# Minibinder design against an archaeal HTH bat-type domain-containing protein

Target, an HTH bat-type domain-containing protein from Archaea: MHEVDGTTMRSATLLLRIPGNWIGELSAKCNASVRVLKCVPSNHTTGRSLLRIELPDNMAGHLLADQIKELGPDCHIDLTTIGPGKHVASVTNNACLICNALNEANCFLDSATSQPDGRVNWCVIAPRTNNISALVDRLKELGCEVEITSLRDQEDDGPLTFHQEKVLRTAYDMGYYDIPRTINLGDLSDKLGIARSTLNVILRRAEKRLVGQHIGRP

Starting binder: SDDFDDEKFFKFGIYKLGDGEWEADFHPLDGNQYSVEFEFKSDDQEALAREAVRVAAEKLAEVAAAQ

The two are predicted to dock like this:
């Protein structure tokens, strides 16, 4: 679908090292994968978060709670085990300067995923690029290491462009991803009215972005 | 402006490929989707966006000349 919009919001991904951040430390220490499922701000410096924590072993919930306690987080954590090596945490932070930085810059945290090296990958939504710039500057003032890894027009359906999403949906619905495949690239490109080489690039890039999103990589 | 509000581009995004290496992915009004790789080593996000728009416009000019 072709649409001209003079006031499209921006989405950015940031790779952060937050000093003393228990989520990054847990990921690095325990080889845990931590993803923020929901984040609800309460005021400038407090918020509530729902986290999914996955570990490569089947660590029992009380052992995970002990590991988190050793990291000494300045927050209240209520941990629930939902399966082998799979846990959900309800977190209440009472003094989060990082949350304040988002509010001051008029930025919204869409998601956050821990990295094996102890950094956190943030997806942030803002009205303009200069809101992202202000956020980056503020995070650096707070002592974070910050690297921007993407900057794009905001899309309702995650990291893909609207065209990539449309192409990917059509490919999926037509059976391009079925085993065995029920449509080949040539027939799909004819259906979509785009060159085979263009279609291949669109699909490759869409796939890379989705895989990266799923594994929490920028 | 340093934003992606160029009337030539319907949809625009830039993605880091490696140290100082970037990809601009854009959808101009002609209905096709394009990508261009470019080098950029500053941490100035607004300048990054401007450079991405510049290389995307250059790509479109090349496509137009080839027709």
């Amino acid at each position: 679908m072709h649409e001209v919009d003079g006031t499209t919001m921006r989405s950015a991904t940031l790779l952060l090292r937050i000093p003393g951040n228990w989520i990054g430390e847990l990921s690095a220490k325990c080889n845990a994968s931590v993803r923020v499922l929901k984040c609800v701000p309460s005021n400038h410096t407090t918020g509530r978060s729902l986290l999914r924590i996955e570990l490569p072993d089947n660590m029992a919930g009380h052992l995970l709670a002990d590991q988190i306690k050793e990291l000494g987080p300045d927050c209240h954590i209520d941990l629930t085990t939902i399966g082998p090596g799979k846990h959900v945490a309800s977190v209440t932070n009472n003094a989060c300067l990082i949350c304040n930085a988002l509010n001051e810059a008029n930025c919204f945290l869409d998601s956050a995923t821990s990295q094996p090296d102890g950094r956190v990958n943030w997806c942030v939504i803002a009205p303009r690029t200069n809101n992202i710039s202000a956020l980056v500057d503020r995070l650096k003032e707070l002592g974070c290491e910050v690297e921007i890894t993407s900057l794009r027009d905001q899309e309702d359906d995650g990291p893909l462009t609207f065209h990539q999403e449309k192409v990917l949906r059509t490919a999926y619905d037509m059976g391009y991803y079925d085993i065995p495949r029920t449509i080949n690239l040539g027939d799909l490109s004819d259906k979509l009215g785009i060159a085979r080489s263009t279609l291949n690039v669109i699909l490759r890039r869409a796939e890379k972005r989705l895989v990266g999103q799923h594994i929490g990589r920028p | 402006s340093d934003d992606f509000d160029d009337e030539k581009f319907f949809k625009f995004g830039i993605y880091k490929l490696g140290d100082g290496e970037w990809e601009a992915d854009f959808h101009p009004l002609d209905g096709n989707q394009y990508s261009v790789e470019f080098e950029f080593k500053s941490d100035d996000q607004e300048a990054l966006a401007r450079e991405a728009v510049r290389v995307a416009a250059e790509k479109l000019a090349e496509v137009a000349a080839a027709q």

The structures and binding outcomes described here are computed predictions, not measurements.

## The N-terminal loop and the second strand

Round 1 makes the binder mutation P28H, which leaves predicted binding about the same, so the starting binder remains the parent sequence. Neither proline nor histidine keeps a contact with the target from this spot on strand 2, although the binder settles into a different pose.

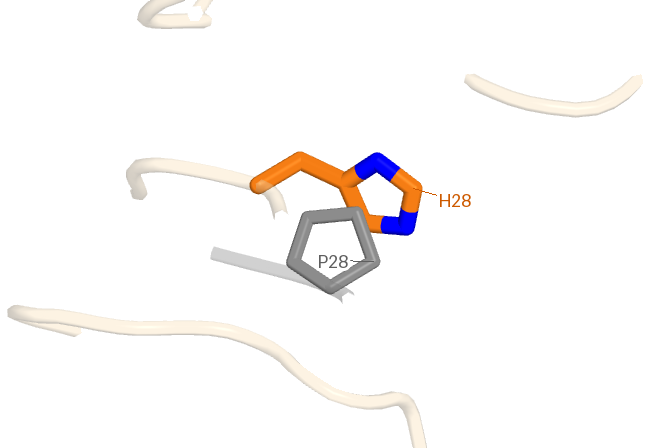
P28H, with the old side chain in gray and the new one in orange; target residues, blue in these close-ups, are too distant to appear here. Here and below, any dashes link polar atoms that lie close in one sampled model; some don't hold up in repeat predictions, and the text doesn't count them.

In round 2, D6R is predicted to improve binding and joins the parent sequence. The aspartate in the binder's N-terminal loop has no lasting partner, whereas arginine forms a salt bridge with target D153. The pose shifts, bringing binder F4 against D153 too. The new charge pair probably outweighs the cost of placing arginine near the target's positive R10.

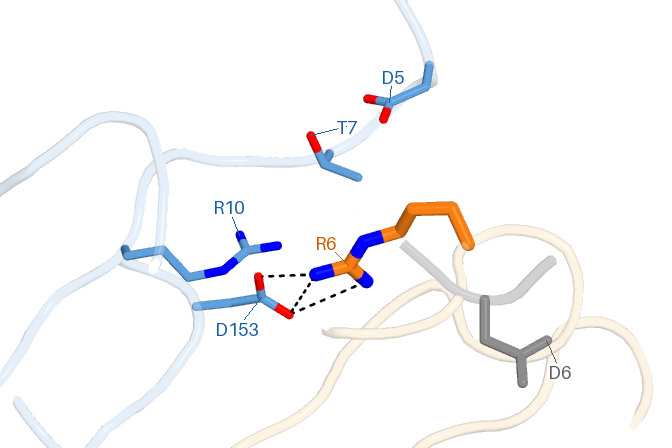
D6R with target D5, T7, R10 and D153, the old binder superimposed on the new pose.

Round 3 tries W22I, and the modelled interaction gets much weaker. The tryptophan on strand 2 rests against target I148; with isoleucine, the binder can no longer be placed reliably. A short, branched side chain may be unable to replace the broad ring at this hydrophobic spot. W22 stays.

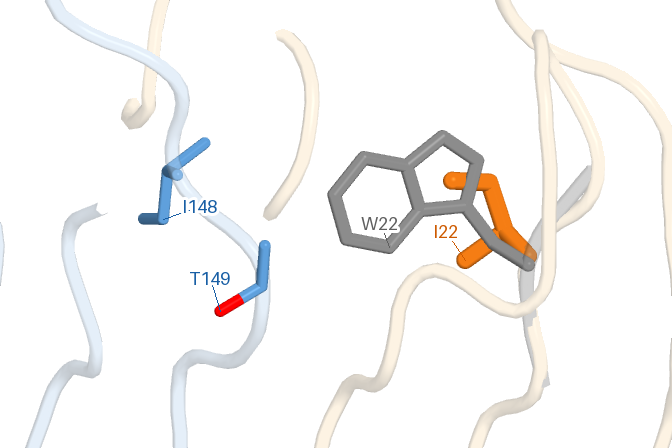
W22I with target I148 and T149, the variant superimposed on the earlier pose.

D3L, in round 4, is predicted to impair binding and is dropped. The binder's loop aspartate forms a salt bridge with target R10 and a hydrogen bond with target T129. Leucine still lies against T129, but its hydrocarbon side chain can make neither polar interaction, which likely explains the loss.

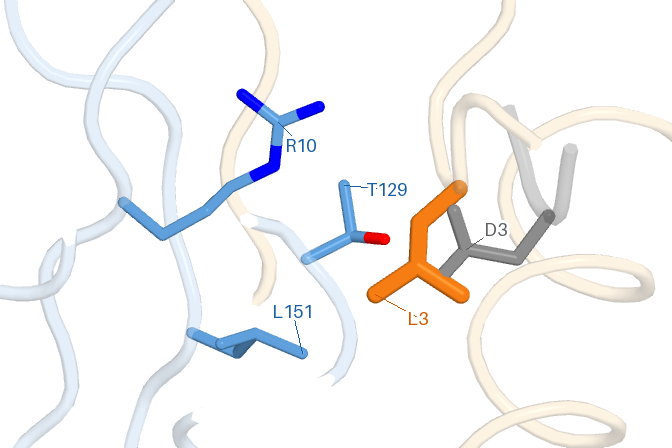
D3L beside target R10, T129 and L151.

## The first strand

With K11R in round 5, the modelled interaction gets stronger, and the mutation is carried forward. The lysine on strand 1 pairs with target E155 and leans on target F162, while arginine only grazes target D153. Both offer a positive charge to an acidic stretch of the target, and these contacts do not explain why arginine fares better.

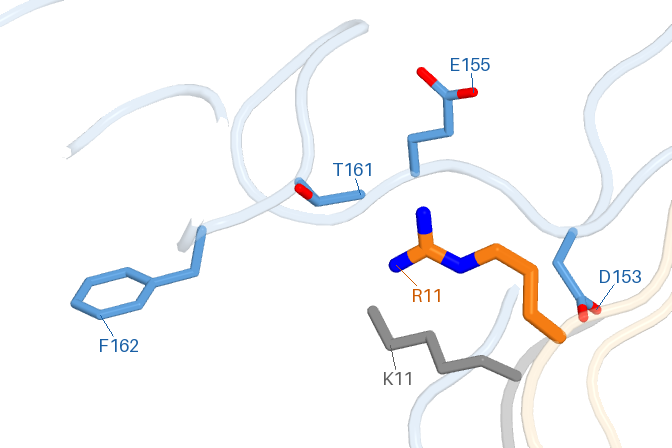
K11R with target D153, E155, T161 and F162.

Round 6 changes the neighbouring residue with F10K, and predicted binding holds level, so the parent sequence keeps F10. Either side chain merely brushes target D153. That an aromatic ring and a charged chain serve equally suggests this position contributes little.

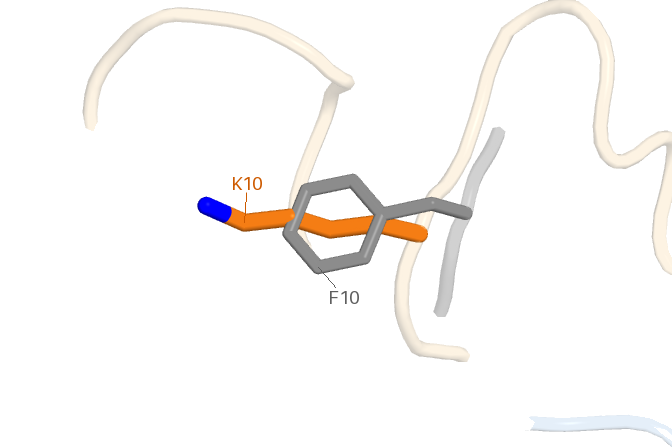
F10K, with no target residue near enough to be drawn.

## The loops and the strand pairing

In round 7, D43Y weakens the modelled interaction and is set aside. The aspartate, in the loop before the binder's helix, forms a salt bridge with target K140, which the neutral tyrosine hardly reaches. The pose also moves, and binder D3 and F4 lose their contacts with target R10. The charge pair may therefore help position the whole binder.

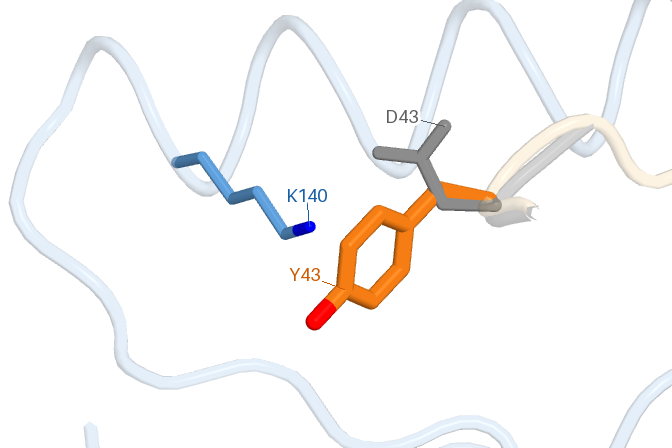
D43Y with target K140, the old binder superimposed on the new pose.

Round 8 combines S1D and F4W, which together are predicted to impair binding severely; neither is kept. Binder position 1 only skims target R128 as either serine or aspartate. Binder F4 nestles among target R10, L151, R152 and D153, and tryptophan gains a hydrogen bond to D153 but loses L151. The larger ring may fit this site poorly, though its effect cannot be separated from that of S1D.

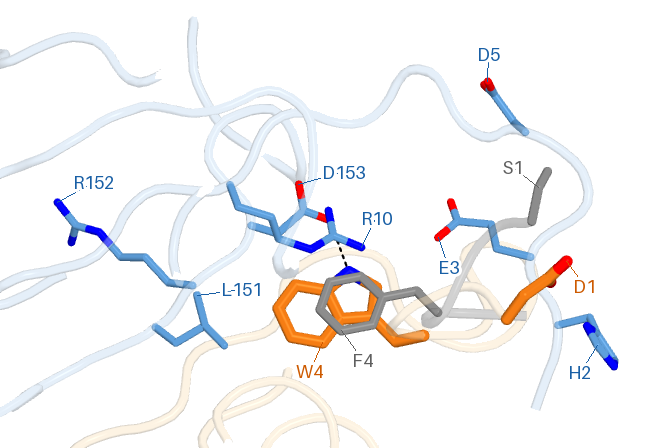
S1D and F4W, with target residues including R10, L151, R152 and D153.

Round 9 brings D3N, and the modelled interaction becomes far weaker, so D3 stays. Asparagine has nearly the shape of aspartate but no charge, and it loses both the salt bridge to target R10 and the hydrogen bond to target T129. Together with D3L, this points to a need for the carboxylate, since polarity alone does not replace it.

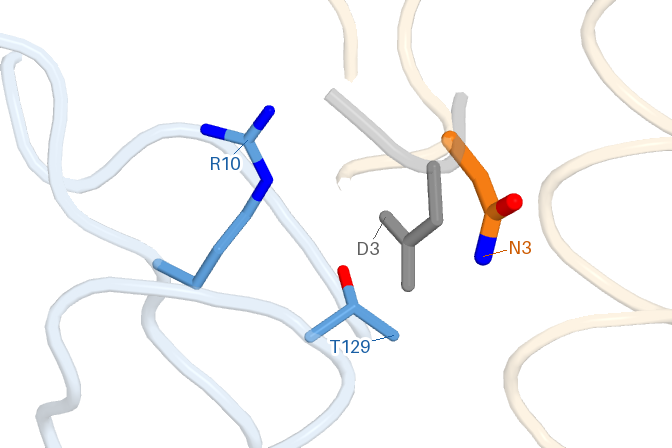
D3N beside target R10 and T129.

F12Y, in round 10, is predicted to impair binding greatly and is discarded. Binder F12 ties strand 1 to target D153 through backbone hydrogen bonds, whereas the tyrosine variant has no dependable placement on the target. Tyrosine has the same backbone, so those bonds do not explain the result. Its added hydroxyl may be hard to accommodate.

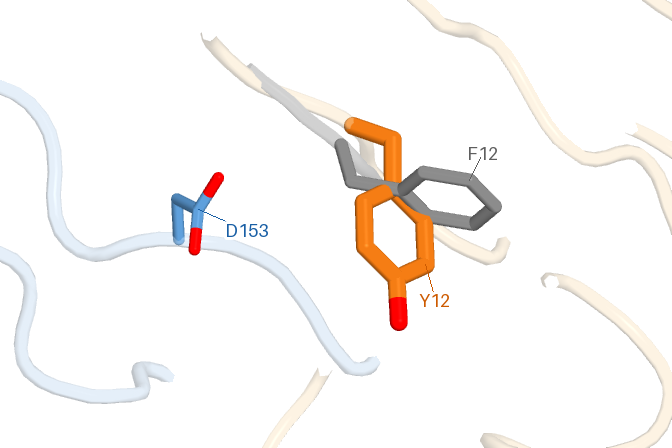
F12Y with target D153, the variant superimposed on the earlier pose.

## The binder helix and the target's acidic patch

Round 11 pairs Q45I with E46R in the binder's helix. The modelled interaction strengthens, and both enter the parent sequence. Like the glutamine it replaces, I45 touches target V136 and I148, and it also reaches target S133. R46 keeps the glutamate's contact with target N130 and adds a hydrogen bond to it. A better hydrophobic match or the new bond could be responsible, and this round alone cannot say which.

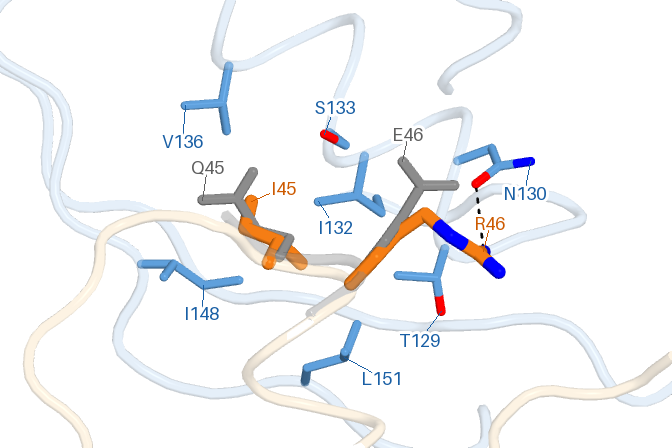
Q45I and E46R, with target residues including N130, S133, V136 and I148.

In round 12, R6D and L29V together make the modelled interaction much weaker, leaving the parent sequence unchanged. Restoring aspartate removes the salt bridge to target D153, and binder D3 loses its hydrogen bond to target T129. Binder loop position 29 has no persistent target contact as either residue. Round 2 makes R6D the likely cause, but L29V could contribute through the binder's own fold.

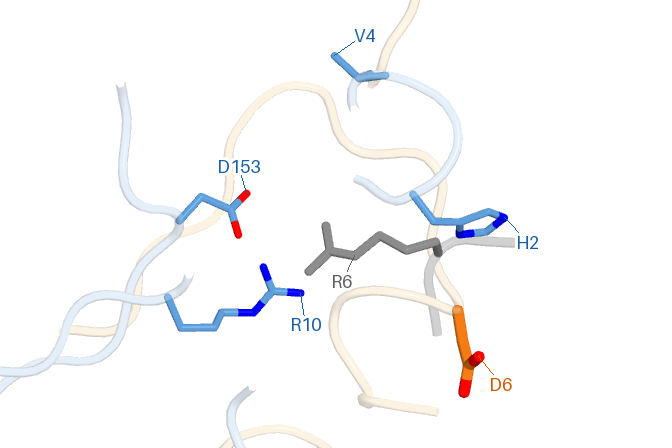
R6D with target H2, V4, R10 and D153.

Round 13 trims the helix residue with I45V, which makes no appreciable difference to predicted binding, so I45 is retained. Valine meets the same target residues, S133, V136 and I148. This patch appears to accept either branched hydrophobic side chain.

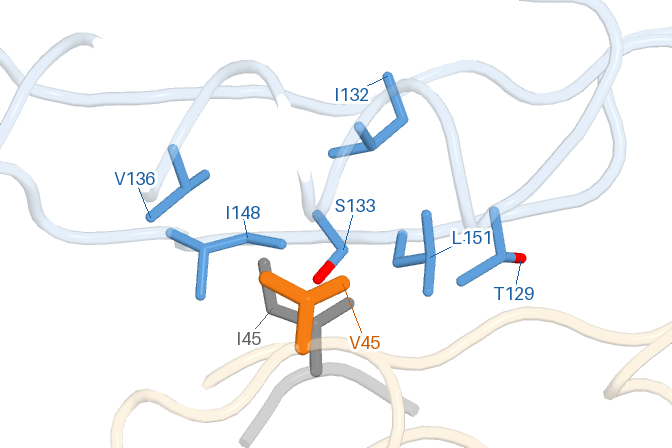
I45V, with target residues including S133, V136 and I148.

The mutation in round 14, R11H, is predicted to impair binding and is not adopted. Arginine lies at the fringe of target D153 and E155, while histidine settles against target F162. Histidine is shorter and mostly uncharged at neutral pH, so it plausibly gives up attraction to the acidic patch that the ring contact does not repay.

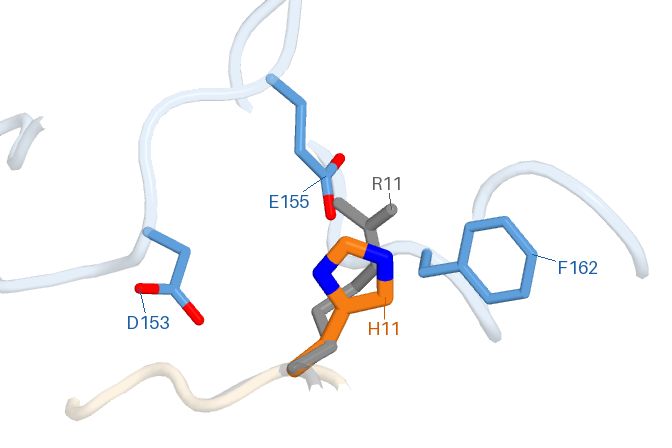
R11H with target D153, E155 and F162, the old binder superimposed on the new pose.

Round 15 restores the starting glutamate with R46E, which is predicted to improve binding and is kept. Glutamate still touches target N130 but lacks the arginine's hydrogen bond, and binder I45 loses contact with target S133, so the contacts do not account for the gain. This variant does isolate Q45I, its only difference from the parent sequence going into round 11. The benefit there evidently comes from isoleucine, probably because it suits the nonpolar target V136 and I148 better than glutamine does.

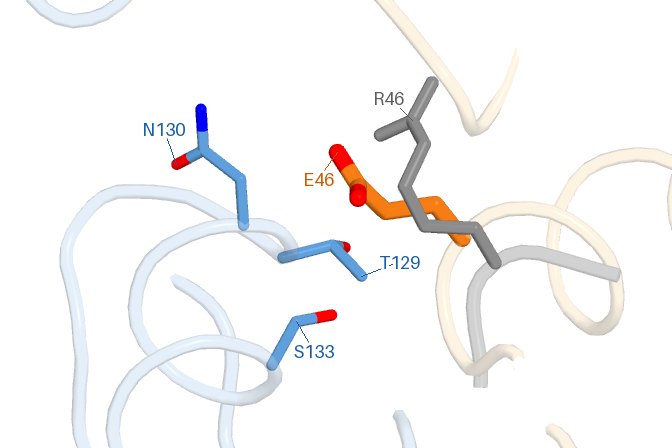
R46E with target T129, N130 and S133.

## The interface as a whole

The best design overall comes from round 15. It carries D6R, K11R and Q45I, and its predicted binding is far better than that of the starting binder.

Final binder: SDDFDREKFFRFGIYKLGDGEWEADFHPLDGNQYSVEFEFKSDDIEALAREAVRVAAEKLAEVAAAQ

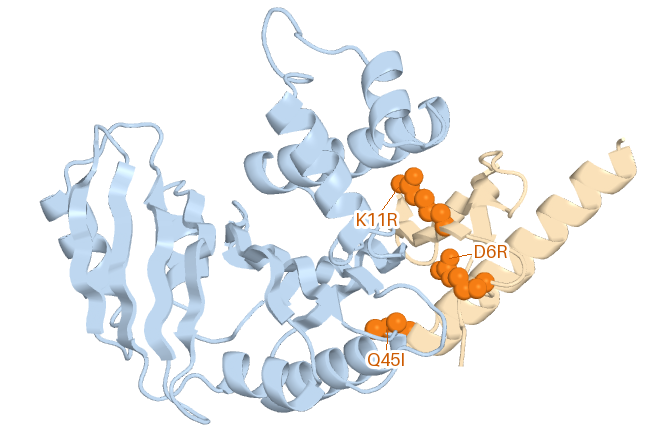
The final complex, with the target in pale blue, the binder in pale orange and the side chains that differ from the start as orange spheres.

The predictions favor a binder that lays a strand alongside the target's own, with backbone hydrogen bonds from binder F12, I14 and K16 to target D153, L151 and T149, respectively. Around this pairing they favor nonpolar side chains: phenylalanine at binder positions 4 and 12, tryptophan at 22 against target I148, and isoleucine or valine at 45 against target V136 and I148.

They also favor complementary charges. Aspartates at binder positions 3 and 43 meet target R10 and K140, and arginines at 6 and 11 form salt bridges with target D153 and E155 in the final model. Glutamate is preferred to arginine at binder position 46, while positions 10 and 28 tolerate the substitutions tried.

The changes to avoid, on these predictions, are removing the charge at binder position 3 or 43, replacing either of those arginines, shrinking W22 and adding a hydroxyl to F12. Enlarging F4 to tryptophan is also suspect, although it is tested only alongside S1D.